Student: How can a nanobody grip a surface that mixes oily side chains with charged ones? The site on tRNA uridine(34) hydroxylase has leucine, isoleucine, valine and tyrosine alongside lysines and acids.

Target: MNERITILSAYSFVNIIEPANLIPKLLLVGKKKYIRGTILLANEGFNSSFSGSYENVNIVLKQLIALTGSKDVNVKINYSPVHPFQKLKVRLKREIIAMNVKDLNVDVFKGHYIEPKDWDEFITKQNVILIDTRNEYEIDIGTFKSAINPRTETFKQFPAWVQQNHALLQGKKIAMFCTGGIRCEKSTSLLKSIGYNEVYHLKGGILQYLEDTHNKNNLWQGKCFVFDDRRAVADDLYPAEGYWLHR

Starting nanobody: DVQLVESGGGLVQPGGSLRLSCAYSGSIYNILLMDWYRQAPGKERELVAGIFKSGSSYADSTNYADSVKGRFTISRDSAKNTVYLQMNSLKPEDTAVYYCNAFAIGRSGAGDYWGQGTQVTVSS

Folding the sequences together gives this model.
Amino acid sequence: MNERITILSAYSFVNIIEPANLIPKLLLVGKKKYIRGTILLANEGFNSSFSGSYENVNIVLKQLIALTGSKDVNVKINYSPVHPFQKLKVRLKREIIAMNVKDLNVDVFKGHYIEPKDWDEFITKQNVILIDTRNEYEIDIGTFKSAINPRTETFKQFPAWVQQNHALLQGKKIAMFCTGGIRCEKSTSLLKSIGYNEVYHLKGGILQYLEDTHNKNNLWQGKCFVFDDRRAVADDLYPAEGYWLHR
Amino acid sequence: DVQLVESGGGLVQPGGSLRLSCAYSGSIYNILLMDWYRQAPGKERELVAGIFKSGSSYADSTNYADSVKGRFTISRDSAKNTVYLQMNSLKPEDTAVYYCNAFAIGRSGAGDYWGQGTQVTVSS
């Protein structure tokens, strides 16, 4: 038995008119179902990661979908021997993933998905530039072979890095990736919006790639950072040894 | 208005195989979660397997009860509006009515839907 607690990560870009009104409802159902984790709400959608029993995380997800009216939700399930969160937080944010680019519309400007099974072939092609859109502290513990590190401390710094590196990117196919995919929804949209045409991202992010390829030769090196008490997962998506956050 | 119809149940000897189907229809924008449950006479209904249909960013995610892991496989054919449960190495303990459950977004919003069930009997 190598799994005990279900960890559910879900995001959706969906218009939520008054997202603050959802906070009490989500806190109530989440506490009643013994869920720990974080649910971020904004006018642009929701971004969440929470843990509990399989049935209880599904109840909270169903309520989250019903309350937001989302019609398309990106969901990823993982497992841990214990809860990787201490408590339930439901927070109002200006952005569910902050890039701080005014008037960016991820539905209008879309990058092209690359499936995990096709990723290694794609990123090794001539004229493909591979960019890790995560921050430096995440990249330090693991990344894809030959990925460019923008050396950002926060995702809000990524647009400036793009502006400063136009010459590097010009005329290239640009492949981007992040942990679960949400940052790349915005980073590919940014590049498309400023005139780059050949913009691609890893479908489902690093976590889906590792799930699909972990027992095969692949191009991933190291561990994958996650934003909870586990701090990192290994190639098999179990918590990486020695990374658990000290309390 | 979402409807679920299970099929593929029947009588089988221990060690045998069956494939259950759950066909869904109606005014559906999206099916997000399909679960198979089972209930033996006099017992509580229990989860057997589930499948999440992710958005464009994720592949489907599956979950199995410990008692069926390695023997049962859940899969989806969206072109046929059908979810399957392939049941291999069947045991007498697998005897139950099997129910399909869907969490779906339809014309009236999100909701849970249940099929009527299909009998699986594993006789020894």

Tutor: It has to cover the nonpolar patches while leaving polar groups with partners or access to water. All structures and effects here come from a model's assessment of the interface, not from measurement. Numbering runs sequentially along each chain, without an antibody scheme.

Student: What happens to the starting binder with L32F, F52Y and Y58G?

Tutor: The variant is predicted to bind far better and becomes the current lead. In CDR1, L32 rests on the target's I65, whereas F32 also reaches K71 and V73. In CDR2, Y52 keeps the old ring's packing against the target's L8, Y54, N58, L61, V75 and I77, and adds a hydrogen bond to N58. Binder G58 gives up the tyrosine's broad packing but makes a backbone hydrogen bond to the target's N74. Wider coverage and a satisfied hydroxyl plausibly help, though no single swap can take the credit.

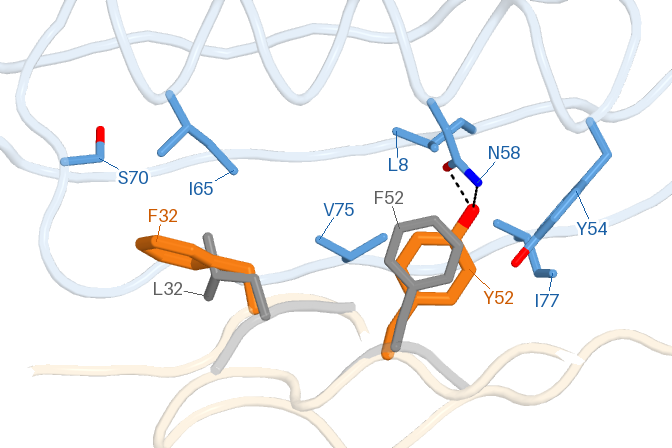
Binder swaps F52Y and L32F near target Y54, N58, I65 and I77, with old side chains gray, new ones orange and target residues blue. Each close-up shows one of several predicted models, with close polar atoms joined by dashes; the discussion ignores those that don't recur across predictions.

Student: How about F103Q with A110V, in CDR3?

Tutor: The predicted effect is strongly negative. Binder F103 lies against the target's K62 and I65, while A110 has no consistent contact. The model cannot place the variant reliably, so its contacts are unknown. Polar glutamine may be a poor replacement for a ring covering isoleucine and lysine's carbon chain.

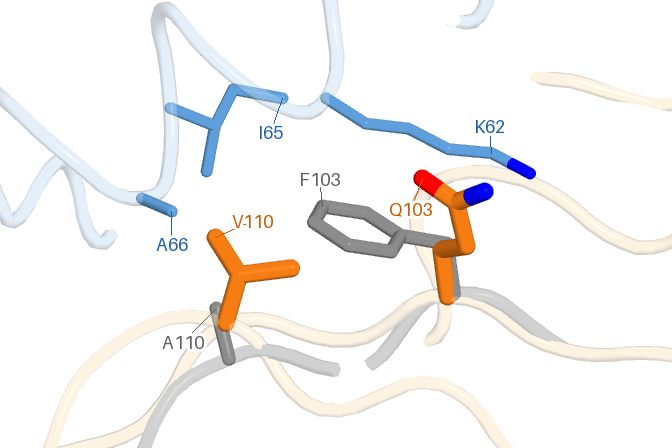
Binder swaps F103Q and A110V, laid onto the earlier pose, near target K62, I65 and A66.

Student: And S57F with F103S?

Tutor: That is expected to be a much weaker binder. Binder S57 hydrogen-bonds to the target's Y11, N74 and E185; phenylalanine packs there but cannot make those side-chain bonds. Binder S103 hydrogen-bonds to the target's K62 yet leaves I65, and binder F32 slips off K71 and V73. Both swaps could contribute.

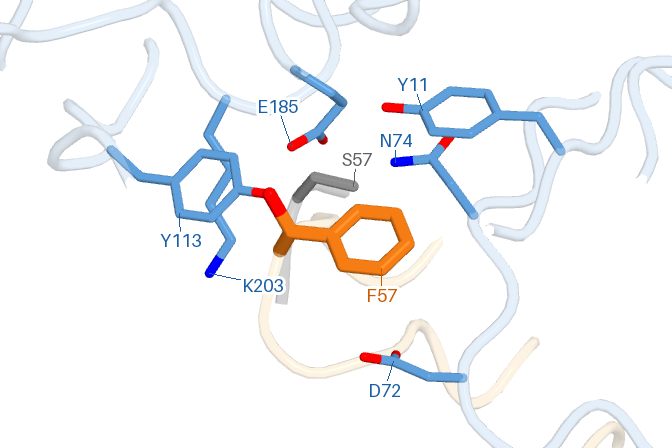
Binder swap S57F near target Y11, N74, Y113 and E185.

Student: What do Y52F and G55Y do?

Tutor: Predicted binding is far worse. Without its hydroxyl, binder residue 52 loses the bond to the target's N58 and packs only on V75 and I77. Binder Y55 leans on the target's D72, replacing glycine's backbone bond to V73. Since F52 packs broadly in the starting design, the bulky Y55 may be displacing the loop.

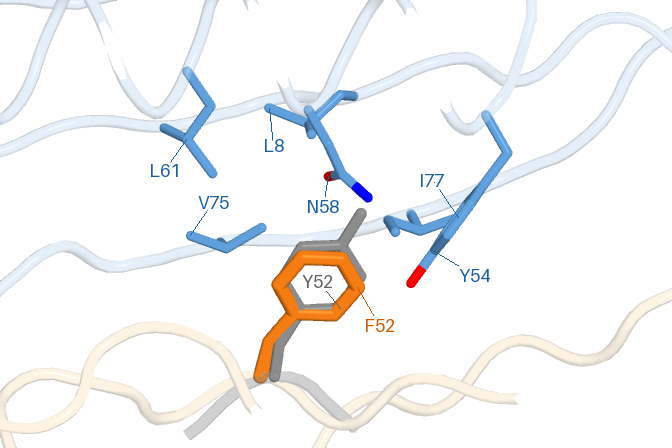
Binder swap Y52F near target Y54, N58, V75 and I77.

Student: What about S57R alone?

Tutor: Predicted binding is essentially unchanged, so the lead keeps serine. Arginine forms salt bridges with the target's D107 and E185, but loses serine's side-chain hydrogen bonds and its backbone bond to G204. The gains and losses seem to cancel.

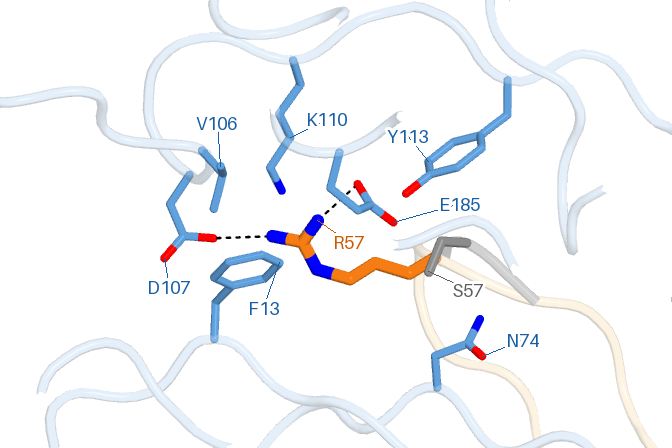
Binder swap S57R near target N74, D107, Y113 and E185.

Student: Suppose we take N30L, L33W and I105N.

Tutor: The variant is predicted to bind far worse. Binder L30 loses asparagine's hydrogen bond to the target's K71 backbone. Binder W33 spreads from the target's N58 onto L61, K62 and I77, and binder N105 bonds to D72 and V73, where isoleucine only grazes S70 and K71. But the nanobody docks differently, so these contacts do not simply add to the old interface.

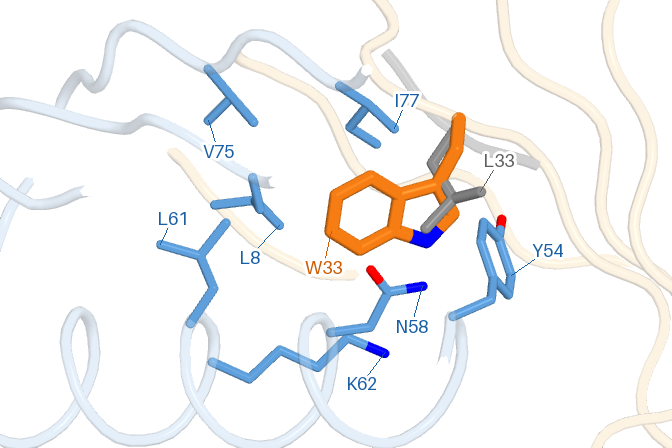
Binder swap L33W, with the old binder laid onto the new pose, near target N58, L61, K62 and I77.

Student: And F32L together with D112W?

Tutor: The predicted effect is large and negative, and no dependable structure emerges. The swaps remove the binder's ring on target I65, K71 and V73, and its salt bridge to target K62. The starting design docks with L32, which casts some suspicion on D112W.

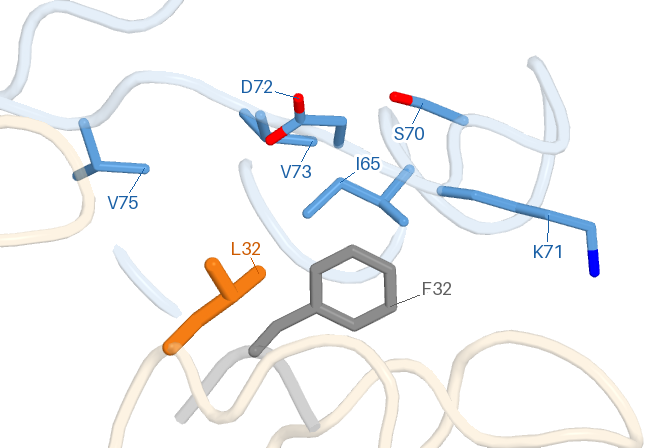
Binder swap F32L near target I65, K71 and V73.

Student: What does D112I do by itself?

Tutor: It is expected to make a far weaker binder, with an uncertain pose. Isoleucine cannot replace aspartate's salt bridge to the target's K62. With only one swap involved, this is good evidence that the aspartate matters, probably through that charge pairing.

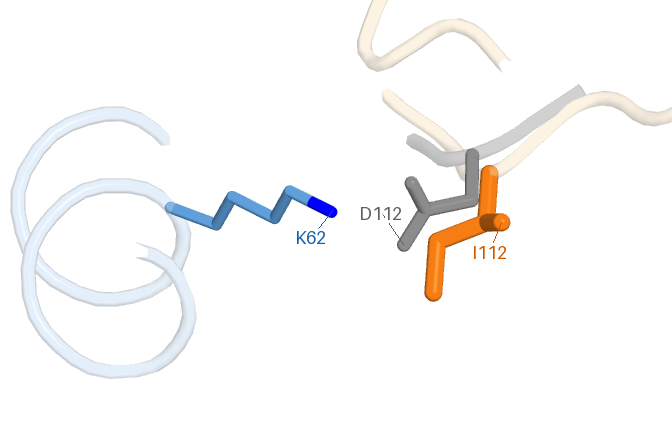
Binder swap D112I, laid onto the earlier pose, beside target K62.

Student: How do Y52D and S56E fare?

Tutor: They are predicted to bind much worse, and the model settles on no pose. Binder S56 has a backbone bond to the target's K203, while Y52 covers a largely nonpolar patch including L8, V75 and I77. Aspartate there would lose the ring's packing and bury a charge, a likely cost.

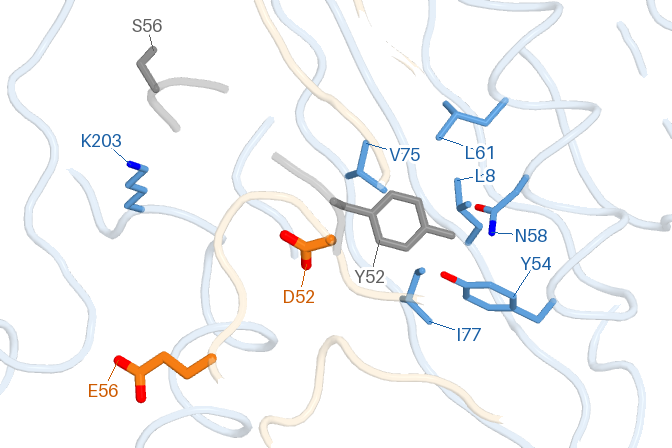
Binder swaps Y52D and S56E near target Y54, N58, I77 and K203.

Student: What about G50L, S56T and F103W?

Tutor: The predicted effect is sharply negative, with no trustworthy placement. In the lead, binder G50 skims the target's Y54, S56 bonds to K203, and F103 covers K62 and I65. Every swap adds bulk, so crowding is possible, but the culprit is unclear.

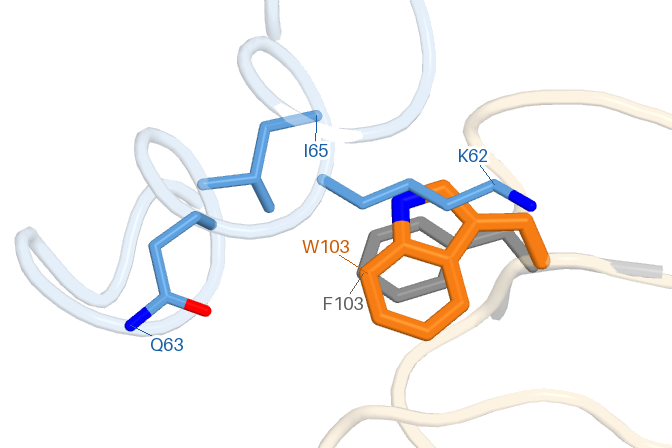
Binder swap F103W, laid onto the earlier pose, near target K62, Q63 and I65.

Student: And N30R with K53F?

Tutor: This variant is expected to be a stronger binder and becomes the current lead. Binder R30 keeps asparagine's bond to the target's K71 backbone, packs against K71 and adds a salt bridge with D72. Binder K53 only brushes the target's V73, and F53 has no consistent contact. The contacts point toward the long, positive arginine, although the swaps are not separated.

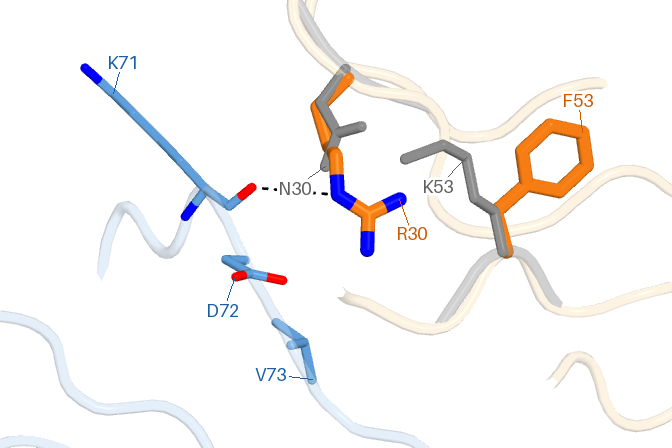
Binder swaps N30R and K53F near target K71, D72 and V73.

Student: What follows from Y29T and F103R?

Tutor: Binding is predicted to be far worse, and the pose is unresolved. Binder Y29 has no steady partner in the lead, but F103 covers the target's K62 and I65. Arginine would put a positive charge beside that lysine, which may repel it.

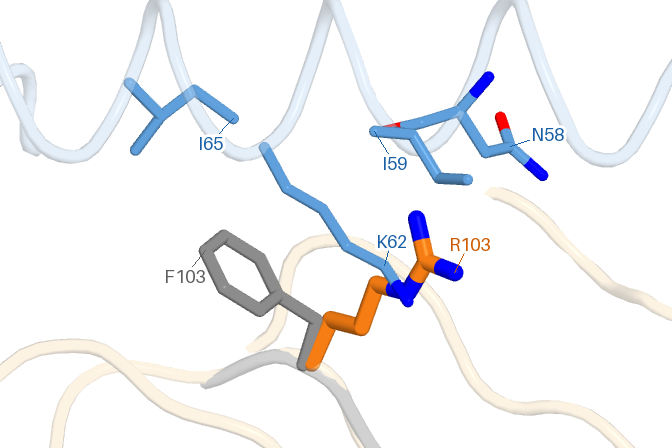
Binder swap F103R, laid onto the earlier pose, near target N58, K62 and I65.

Student: How about L33I and G58Y?

Tutor: The variant is predicted to bind worse. Binder I33 keeps leucine's contact with the target's N58 and adds K62. Binder Y58 packs on the target's K203, which glycine hardly touches, but neighboring S57 loses its bonds to the target's N74 and G204. The ring may keep this loop from settling closely.

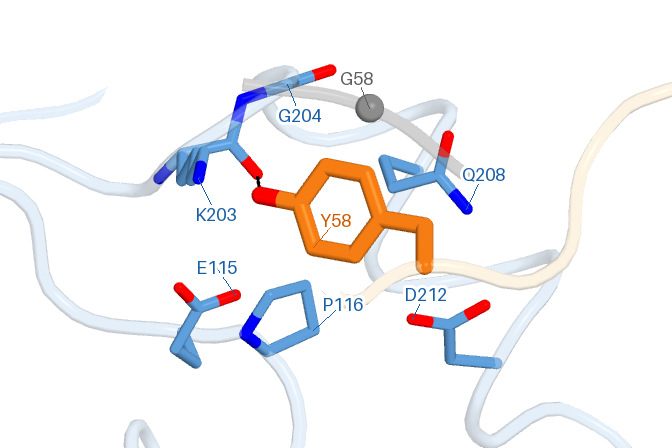
Binder swap G58Y, with the old binder laid onto the new pose, near target K203, G204 and Q208.

Student: And G55S alone?

Tutor: The predicted effect is positive, making this the current lead. Glycine only grazes the target's D72 and V73, whereas serine makes a backbone hydrogen bond to K203. The pose shifts: binder Y29 bonds to target D72, R30 to the V73 backbone, and L47 packs on E55. Binder R30 and F32 stop packing on target K71, and Y52 leaves L8. Serine may favor a different loop shape, since its new bond does not use the hydroxyl.

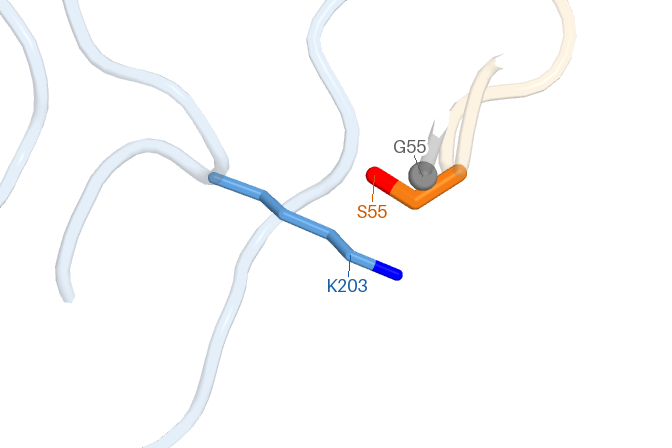
Binder swap G55S, with the old binder laid onto the new pose, beside target K203.

Student: What about I51L, Y52G and S54E?

Tutor: A much weaker binder is expected, with no reliable pose. Binder I51 and S54 only skim the target's Y54 and Q208, respectively. Glycine at binder position 52 removes both the packing on target Y54, N58 and I77 and the bond to N58, which seems the likeliest cause.

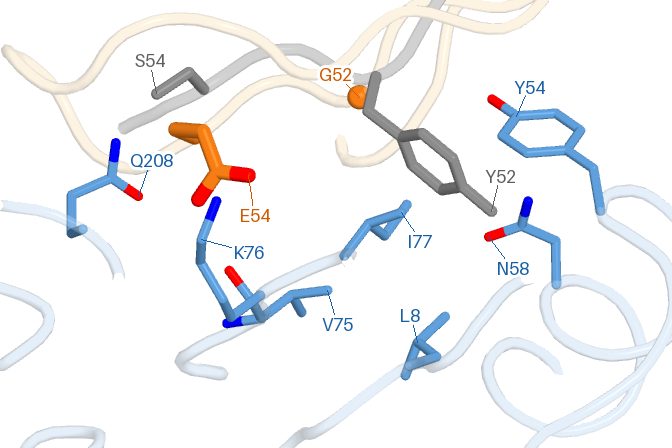
Binder swaps Y52G and S54E near target Y54, N58, I77 and Q208.

Student: Which design comes out best overall?

Tutor: The G55S variant, which also carries N30R, L32F, F52Y, K53F and Y58G. It is predicted to bind far better than the start, with a confidently modelled interface.

Final nanobody: DVQLVESGGGLVQPGGSLRLSCAYSGSIYRIFLMDWYRQAPGKERELVAGIYFSSSSGADSTNYADSVKGRFTISRDSAKNTVYLQMNSLKPEDTAVYYCNAFAIGRSGAGDYWGQGTQVTVSS

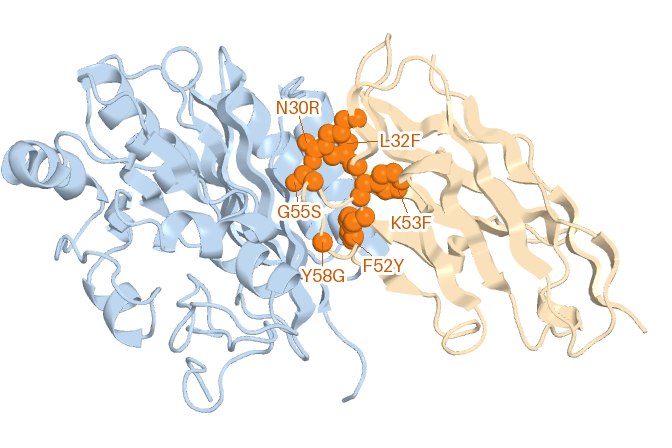
The final complex, with the target pale blue, the binder pale orange and side chains that differ from the start as orange spheres.

Student: So what does this target want from a binder?

Tutor: The predictions favor aromatic packing with polar partners alongside: binder Y52 against target Y54, N58 and I77, F32 over I65 and V73, and F103 over K62 and I65. Those preferences come from combined swaps, as do arginine at binder position 30, near the target's K71 to V73 loop, and glycine at 58. Single swaps give firmer support to the binder's aspartate at 112, paired with target K62, and serine at 55, while 57 tolerates arginine in the earlier pose.

The predictions argue against removing that aspartate and, more tentatively, against replacing Y52 or F103 or adding bulk at binder positions 50, 55 and 58. Extra contacts are no guarantee of better predicted binding when they displace existing ones.